# Redesigning an antibody Fv against an Eikenella surface-adhesin E family protein

Target, the Eikenella surface-adhesin E family protein (possibly one domain of it): MKKYIFIVLLIGMAAFAQAQTNRWKPIYTDDKGTTTYIDTRTASRNGVWSILVGNNSNYNPNENTGGSYAKIHMRIKCRQRQFATTFFAFYDEEQGERVLRNQGNTAIFHDVIPDSEAERMLEYICRRYR

Starting Fv, heavy and light variable domains: VH: QVQLQQSGAELAKPGASVNLSCKASGYTGFFGTDHWVKQRPGQGLEWIGYIIPIIGYISYNQQFKDKATLTADKSSSTAYMQLSRLTYEDSSVYYCARRDILAVRARQYENVWGTGTTVTVSS VL: DVLMTQIPLSLPVSLGDQASISCRSSQNLVDDNGINLLEWYLQKPGQSPKLLIYKGSNRYSGVPDRFSGSGSGTDFTLKISRVEAEDLGVYYCFQSAFDEDTFGSGTKLEIK

In silico complex, binder last:
């Protein structure tokens, strides 16, 4: 029930971002071809929505094309270099969106794993946003 | 085919810590999740927790949150589990398993187990 | 806090018999897309567990068609239409529908 609310919000946000600029900014592609996008509309020093797209997926979040992706929300503590995943889901054309975690304000902060995509997101956000 | 190579048997004293490793070969999966499972002799399987290395996400069985610490090294495709403050109850076989978090298709669903690491805690 | 109860704990059979193993979850394992987040594993003596069934009813690659999974929500069944010697061992159900995953208690399939 709540997943359709998130899908509708993201679709509406994408249409709004096309009017303003490309909403989903690619910030990093790793050596295995996984590209990390952040949502420039909602990004702040305290948190960010992100989409991760593997090298075998044609998904483009700015055009909402077909393909598989992961979607996450991170809360960030820049000084401590800690994060908490408050939401993560995977999308695939056959199975739709599968939400695996939705903790909201009860999420527990952890140290970032070196060389992880979470570390890349944290470094980008903490450098760019106050 | 993906294979998981687990570190060798551990012999430890009560109160010590041990570090177990699980190295993957041939991984191509984007959504891989590294699980750890305990099995005492003659007993069932107990799920300890998992780590998703690409996003740095970790989930624990509450009974193990003060016993086990999960980490991963993406560059070497290796998952690690540290067991701390060992007691005789920690003597077990510990399995690692790589599961695709999305079971998209049968032929594409990665579900692979290591052969286990025996930890023996004795004085 | 998900309890996974398997019945029976021990299932003695003769080769060629049908076998039926039940798994009950204290909570609904169906996700918002109608998918049962339940798997069945077999652990043969001296071996690691191996996946048999995922999504409640899908056979994993290489699993013989004598294995079938059924059920939805809280009640699941694994059936073996003709038990063979290589099917002996302990069967576990496994849920991944919540933040913490859970194995069932196990069912030992053994010769009478």
């Amino acid at each position: 029930m709540k997943k359709y609310i998130f899908i509708v919000l993201l679709i509406g946000m994408a249409a709004f971002a096309q009017a303003q600029t490309n909403r989903w900014k690619p910030i990093y592609t790793d050596d295995k071809g996984t590209t990390t996008y952040i949502d420039t509309r909602t990004a702040s020093r305290n948190g960010v929505w992100s989409i991760l797209v593997g090298n075998n997926s044609n998904y483009n979040p700015n055009e909402n094309t077909g393909g598989s992706y992961a979607k996450i929300h991170m809360r960030i503590k820049c000084r401590q270099r800690q994060f908490a995943t408050t939401f993560f889901a995977f999308y695939d054309e056959e199975q739709g969106e599968r939400v695996l975690r939705n903790q909201g304000n009860t999420a527990i902060f952890h140290d970032v794993i070196p060389d992880s995509e979470a570390e890349r997101m944290l470094e980008y956000i903490c450098r760019r946003y106050r | 085919q993906v294979q998981l190579q687990q570190s060798g048997a551990e012999l430890a004293k009560p109160g010590a810590s041990v570090n177990l490793s699980c190295k993957a070969s041939g991984y191509t999966g984007f959504f891989g999740t590294d699980h750890w499972v305990k099995q005492r002799p003659g007993q069932g399987l107990e799920w300890i927790g998992y780590i998703i290395p690409i996003i740095g996400y970790i989930s624990y069985n509450q009974q193990f949150k003060d016993k086990a610490t999960l980490t991963a090294d993406k560059s070497s495709s290796t998952a690690y589990m540290q067991l701390s403050r060992l007691t005789y109850e920690d003597s077990s076989v510990y399995y690692c398993a790589r599961r695709d978090i999305l079971a998209v298709r049968a032929r594409q669903y990665e579900n692979v187990w290591g052969t286990g690491t025996t930890v023996t805690v004795s004085s | 806090d998900v309890l996974m109860t398997q019945i029976p704990l021990s299932l003695p059979v003769s080769l060629g018999d049908q076998a039926s193993i039940s798994c009950r979850s204290s909570q609904n394992l169906v996700d918002d897309n109608g998918i049962n987040l339940l798997e069945w594993y077999l652990q043969k003596p001296g071996q690691s567990p191996k996946l048999l069934i995922y999504k409640g009813s899908n056979r994993y690659s290489g699993v013989p068609d004598r294995f079938s999974g059924s059920g939805s929500g809280t009640d699941f069944t694994l059936k073996i239409s003709r038990v063979e010697a290589e099917d002996l061992g302990v069967y576990y159900c496994f849920q991944s529908a919540f933040d913490e995953d859970t194995f069932g208690s196990g069912t030992k399939l053994e010769i009478k």

The site lay mostly on the target's strands. Heavy-chain CDR-H1 and CDR-H2 covered a hydrophobic face including Leu52, Ala70, Ile72, Phe88 and Phe90, while CDR-H3 and the light chain met the more polar stretch from Asp92 to Arg101. Binder residues carry H: or L: and are numbered sequentially along each chain; target residues have no prefix. All structures and binding outcomes here were computed, not measured.

1. Between the starting design and the H:p.Tyr57Trp/H:p.Val104Thr/L:p.Phe98His variant, the better predicted binder was the variant. In CDR-H2, H:Tyr57 had touched Thr85, Phe88 and Arg101. The tryptophan gave up a hydrogen bond to Arg101 but extended the packing to Thr86, Phe87, Asn102 and Gln103. H:Thr104 settled against Gln95, which the valine had only grazed, and L:His98 made a backbone hydrogen bond to Arg101 where the phenylalanine had no steady contact. The broad indole plausibly suited this stretch of strands, though credit cannot be divided among the replacements. This became the working design.

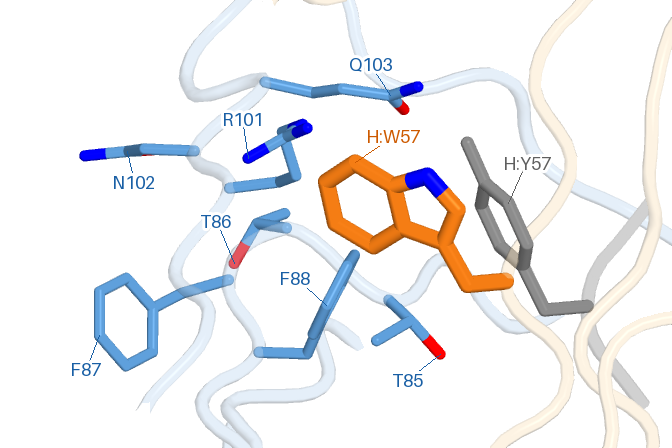
H:p.Tyr57Trp beside Thr85 to Phe88 and Arg101 to Gln103, with the old side chain gray, the new one orange and target residues blue. These views use one predicted model apiece and draw its polar contacts as dashes; a bond that most other predictions lack is treated as absent in the text.

2. With H:p.Ile55Tyr/H:p.Trp57Val, the prediction left the working design much the better binder. H:Ile55 had fitted against Ile72, Phe88 and Phe90; the tyrosine left both phenylalanines and reached toward Leu52, Met74 and Glu117. H:Val57 retained only Thr85, Phe88 and Arg101, and the pose shifted. Enlarging one CDR-H2 side chain while shrinking the other probably spoiled the loop's fit.

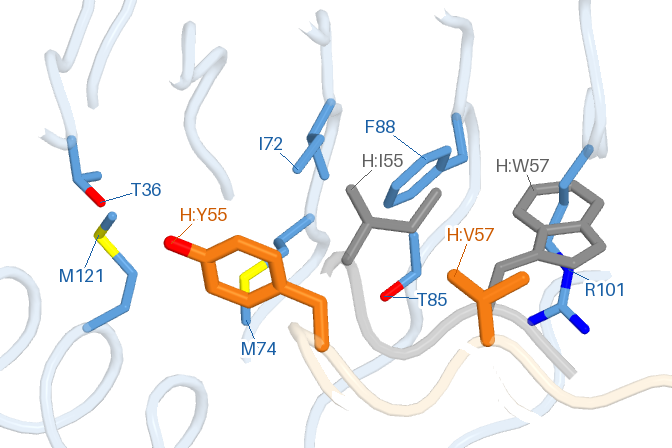
H:p.Ile55Tyr/H:p.Trp57Val with Ile72, Met74, Thr85, Phe88 and Arg101.

3. According to the prediction, H:p.Phe30Glu/H:p.Phe31Lys/L:p.Ser96Trp made the binder far worse at holding the target. H:Phe30 had spread over Thr34, Leu52, Gly54, Tyr69, Ala70 and Phe90, whereas the glutamate merely brushed Asn56. H:Lys31 kept the Phe90 contact and formed a salt bridge with Asp92, but lay near the like charge of Arg98. L:Trp96 traded a backbone hydrogen bond to Arg101 for packing on Leu100. The binder moved, and charges seemed poor substitutes for aromatic rings on this largely apolar surface.

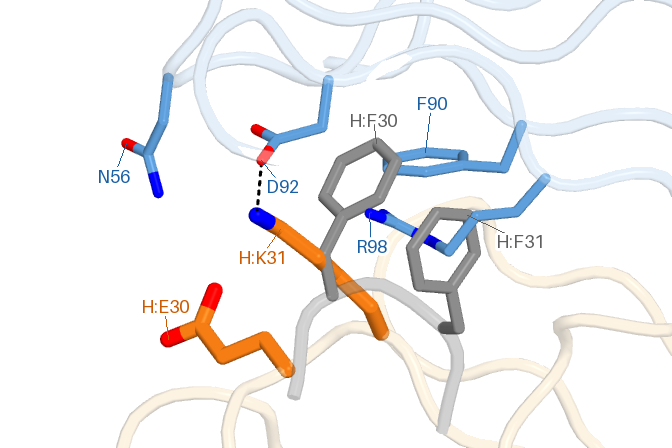
H:p.Phe30Glu/H:p.Phe31Lys with Asn56, Phe90, Asp92 and Arg98, the old binder superposed on the new pose.

4. Under H:p.Leu102Val/L:p.Ser96Thr/L:p.Asp99Glu, predicted affinity fell sharply. In CDR-H3, H:Leu102 had bridged Phe90 and the Glu97 to Val99 segment; the shorter valine touched only Phe90 and Asp92. L:Thr96 lost the serine's backbone hydrogen bond to Arg101, although L:Glu99 made one where the aspartate had scarcely reached. H:Phe30 and H:Ile52 also came off Phe90, suggesting that the disturbance spread into the hydrophobic center.

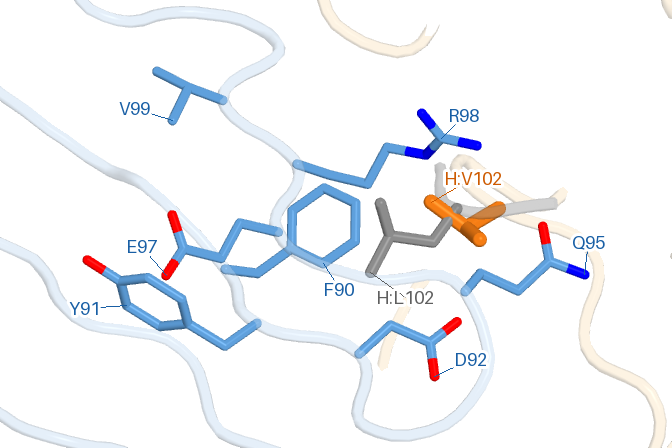
H:p.Leu102Val with Phe90, Asp92, Glu97, Arg98 and Val99.

5. The binder was next altered by H:p.Leu102Ser/H:p.Arg107Phe, which loosened its modelled grip. The small, polar serine hardly met Phe90 and lost the leucine's other contacts. Position H:107 had no steady contact with either side chain. The pose changed, and H:Phe30 and H:Ile52 again left Phe90. Lost leucine packing was the more visible explanation, but an indirect effect of H:Phe107 remained possible.

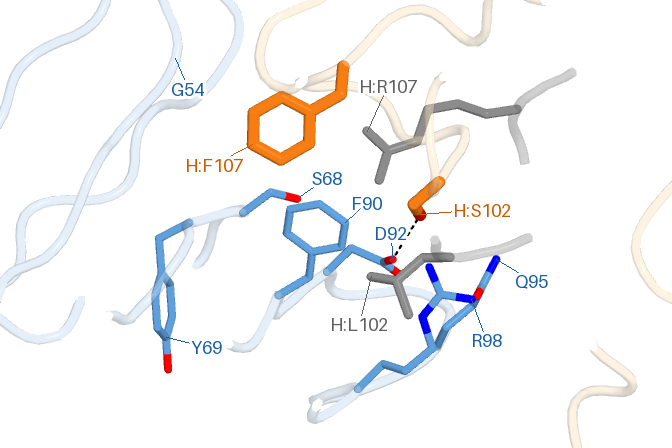
H:p.Leu102Ser/H:p.Arg107Phe with Ser68, Tyr69, Phe90, Asp92, Gln95 and Arg98.

6. The binder with H:p.Thr104Leu/L:p.Asn33Ser was predicted to fall far short of the working design. H:Leu104 lay against Arg98, where the threonine had rested on Gln95. In CDR-L1, the asparagine had lightly touched Gly96 to Arg98, and the serine skimmed only Glu97. These modest local changes hardly explained so large a drop, but the binder also shifted, taking H:Phe30, H:Ile52 and H:Ile54 off Phe90.

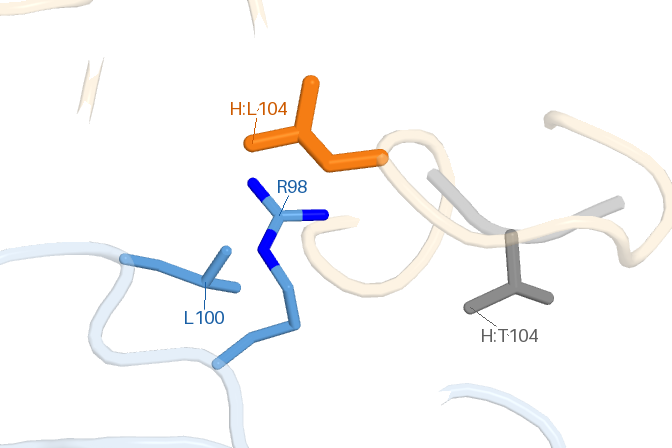
H:p.Thr104Leu with Arg98 and Leu100, the old binder overlaid on the new pose.

7. Of the working design and the H:p.Arg107Thr/L:p.Asp99Tyr variant, the better predicted binder was the working design. Position H:107 stayed out of steady contact, and L:Tyr99 approached Arg101 as marginally as the aspartate had. Elsewhere, H:Trp57 lost Thr86 and Phe87, and H:Phe30 lost Phe90. Removing a negative charge near Arg101 may have mattered, but the direct contacts did not account for the result.

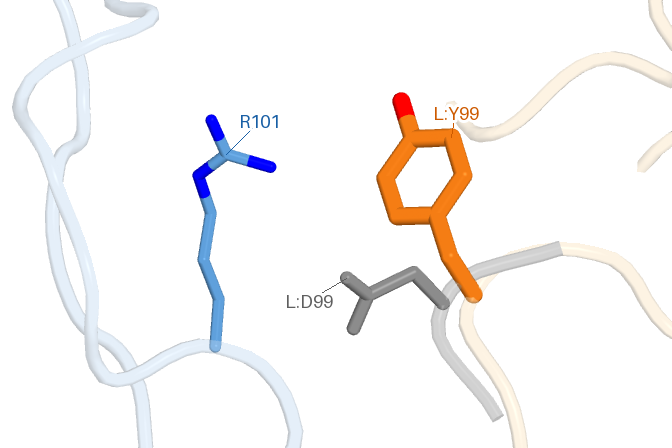
L:p.Asp99Tyr beside Arg101.

8. Once H:p.Ile54Phe/H:p.Arg107Gly went in, the working design was expected to bind far better than the variant. H:Ile54 had touched Thr34, Leu52 and Phe90; the phenylalanine kept Thr34 and Leu52 but exchanged Phe90 for Glu117. In the altered pose, H:Ile52 and H:Ile55 lost Phe90 too. The ring may have been too bulky, while H:Gly107, though no more in contact than the arginine, may have made CDR-H3 more flexible.

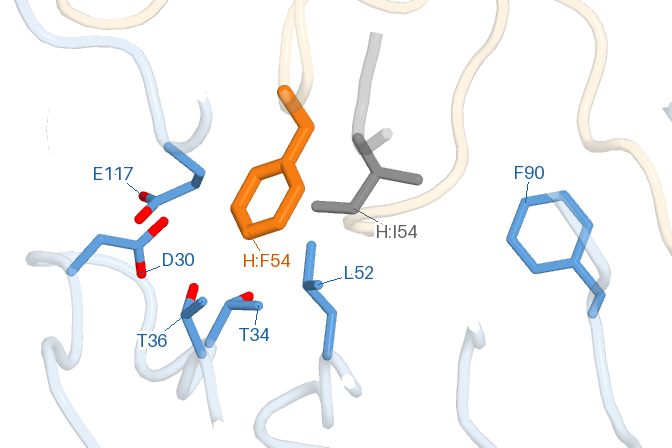
H:p.Ile54Phe with Asp30, Thr34, Leu52, Phe90 and Glu117.

9. In the model, H:p.Phe30Val/H:p.Trp57Tyr made the binder worse at holding the target. Of the phenylalanine's broad footprint, H:Val30 kept only Thr34, and the restored H:Tyr57 covered just Phe88 and Arg101. The binder slid, with H:Ile54 gaining a backbone hydrogen bond to Glu117 as it and H:Ile55 left Phe90. Hydrophobic character alone seemed insufficient at these positions; side-chain area probably counted too.

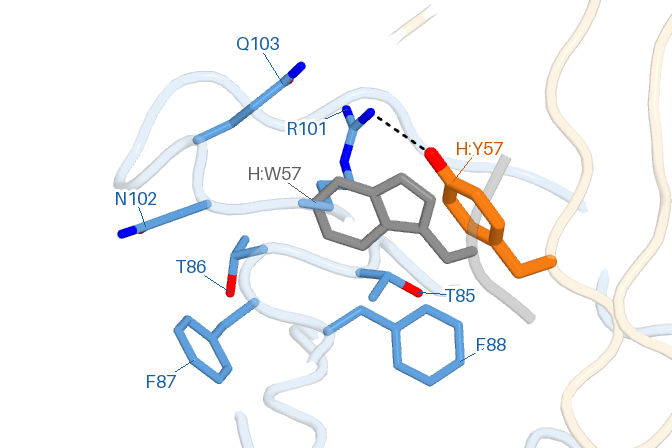
H:p.Trp57Tyr with Thr85 to Phe88 and Arg101 to Gln103.

10. Under H:p.Gln108Pro alone, computed affinity went down. Neither side chain made steady contact with the target, so the effect was presumably indirect, with proline constraining the CDR-H3 backbone. Consistent with that, the loop's contacts changed: H:Leu102 gained Gln95, H:Arg105 gained Glu94, and H:Thr104 lost Gln95. H:Ile54 and H:Ile55 also parted from Phe90.

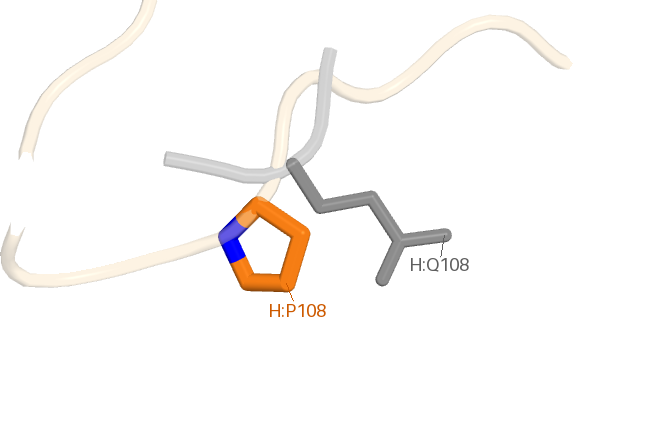
H:p.Gln108Pro, with no target residue near enough to be drawn.

11. The single replacement H:p.Ala103Lys tightened the binder's predicted grip. The alanine had only grazed Glu97, whereas the lysine made a backbone hydrogen bond to it, and neighboring H:Thr104 gained packing and hydrogen bonds there. H:Leu102 lost Arg98, and L:His98 lost its bond to Arg101. A positive charge might suit this acidic neighborhood, but no lysine salt bridge appeared, so better seating of the loop seemed the likelier explanation. The variant became the working design.

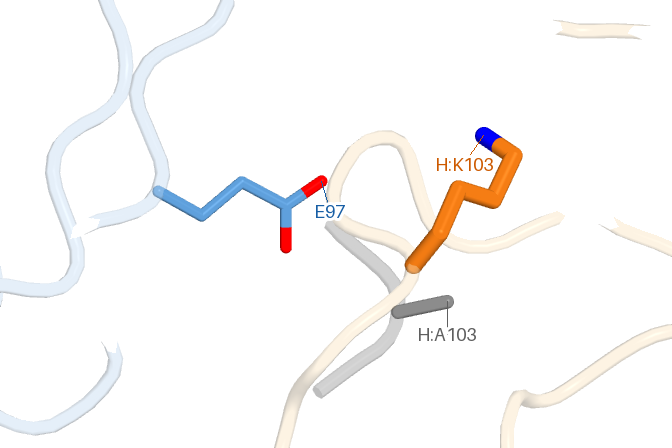
H:p.Ala103Lys beside Glu97.

12. The binder with H:p.Leu102Val, this time on its own, was predicted to underperform the working design by a wide margin. The valine kept Phe90 and Asp92 and picked up Ser68, but lost Glu97 and Val99. The pose shifted, pulling H:Phe30 off Tyr69, Ala70 and Phe90. This isolated the cost of replacing the leucine, and suggested that a shorter, beta-branched side chain could not span the same surface.

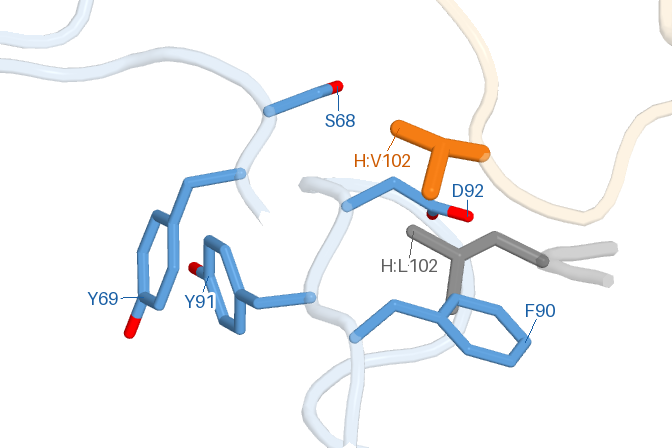
H:p.Leu102Val with Ser68, Tyr69 and Phe90 to Asp92, the old binder superposed on the new pose.

13. Between the working design and the H:p.Ile52Leu/H:p.Leu102Tyr/H:p.Lys103Asn variant, the prediction strongly favored the working design. H:Leu52 preserved the isoleucine's contacts with Phe88 and Phe90. H:Tyr102, however, abandoned Phe90, Glu97 and Val99, lying against Asp92 and Gln95, while H:Asn103 lost the bond to Glu97. The binder moved again. Although the replacements could not be separated, a larger residue seemed no better suited to H:102 than the smaller ones.

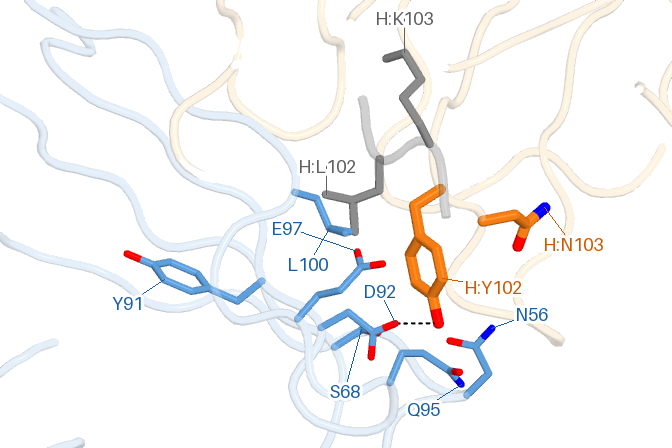
H:p.Leu102Tyr/H:p.Lys103Asn with Tyr91, Asp92, Gln95, Glu97 and Leu100.

14. With H:p.Tyr27Phe/H:p.Ile54Thr/H:p.Arg105Pro, the working design was expected to remain by far the stronger binder. H:Phe27 lost the tyrosine's faint contact with Asn56. H:Thr54 left Thr34, Leu52 and Phe90 for Glu117, and H:Pro105 pressed on Asp92, which the arginine had only brushed along with Gln95 and Glu97. The pose shifted, and H:Ile52 and H:Ile55 lost Phe90. Both the polar residue on the hydrophobic face and the proline in CDR-H3 were plausible causes.

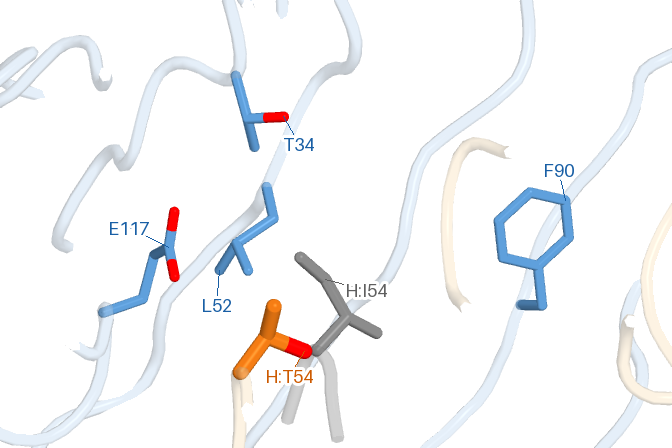
H:p.Ile54Thr with Thr34, Leu52, Phe90 and Glu117.

15. According to the prediction, L:p.Asp32Glu/L:p.Ile35Asn made the binder better at holding the target. In CDR-L1, L:Glu32 packed against Arg98 in place of the aspartate's salt bridge, and L:Asn35 hydrogen-bonded to Glu97, which the isoleucine had scarcely met. L:Lys55 gained a salt bridge with Glu97, while H:Lys103 lost its backbone bond there and H:Phe30 and H:Ile54 shed some packing. An amide plausibly suited the carboxylate better than a hydrocarbon did, though neither replacement was tested alone. Both were kept.

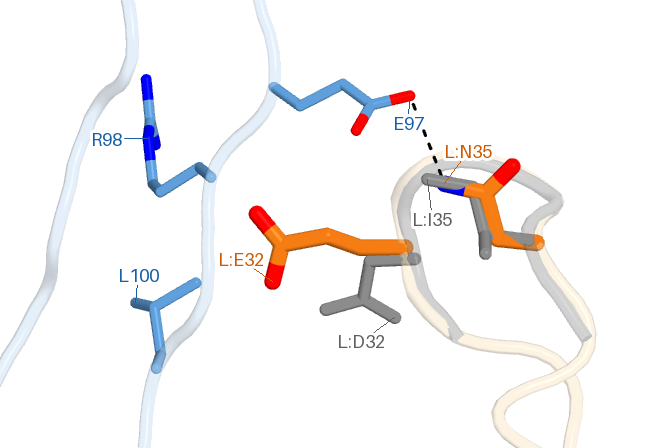
L:p.Asp32Glu/L:p.Ile35Asn with Glu97, Arg98 and Leu100.

Variant 15 was the best design overall, carrying H:p.Tyr57Trp/H:p.Ala103Lys/H:p.Val104Thr/L:p.Asp32Glu/L:p.Ile35Asn/L:p.Phe98His. It was predicted to bind far better than the starting Fv, with a confidently modelled interface.

Final Fv: VH: QVQLQQSGAELAKPGASVNLSCKASGYTGFFGTDHWVKQRPGQGLEWIGYIIPIIGWISYNQQFKDKATLTADKSSSTAYMQLSRLTYEDSSVYYCARRDILKTRARQYENVWGTGTTVTVSS VL: DVLMTQIPLSLPVSLGDQASISCRSSQNLVDENGNNLLEWYLQKPGQSPKLLIYKGSNRYSGVPDRFSGSGSGTDFTLKISRVEAEDLGVYYCFQSAHDEDTFGSGTKLEIK

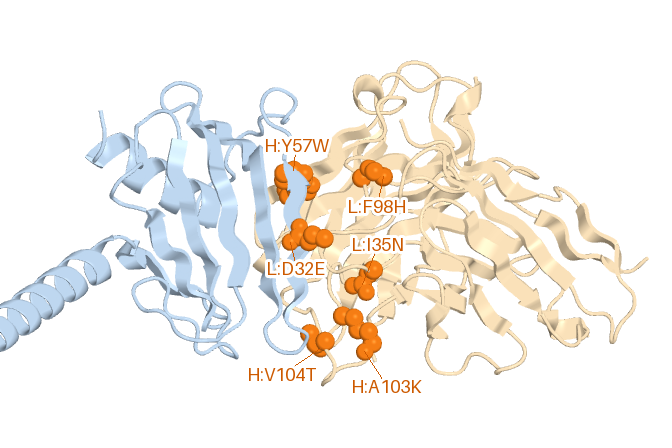
The whole final complex, with the target pale blue, the binder pale orange and side chains differing from the start as orange spheres.

The predictions favored a closely fitted hydrophobic center around Phe88 and Phe90, supplied by H:Phe31, isoleucines at H:52, H:54, H:55 and H:101, and H:Leu102. The leucine had the most direct support. Large aromatics were favored on either side, H:Phe30 over Leu52 and Ala70 and H:Trp57 along Thr85 to Phe88, although neither was varied alone. At the polar edge, the models favored lysine at H:103 and partners for Glu97, such as L:Asn35 and L:Lys55. The framework residue H:Lys74 paired with Asp30 and Glu117 in both the starting and final complexes.

The predictions argued against charging or resizing the central hydrophobic side chains, and against proline in CDR-H3. Even positions without target contact deserved caution: H:p.Gln108Pro lowered predicted binding, as did every variant that replaced H:Arg107, albeit always alongside another change. The most frequent warning sign was lost packing on Phe90, which new contacts at the margins did not appear to repay.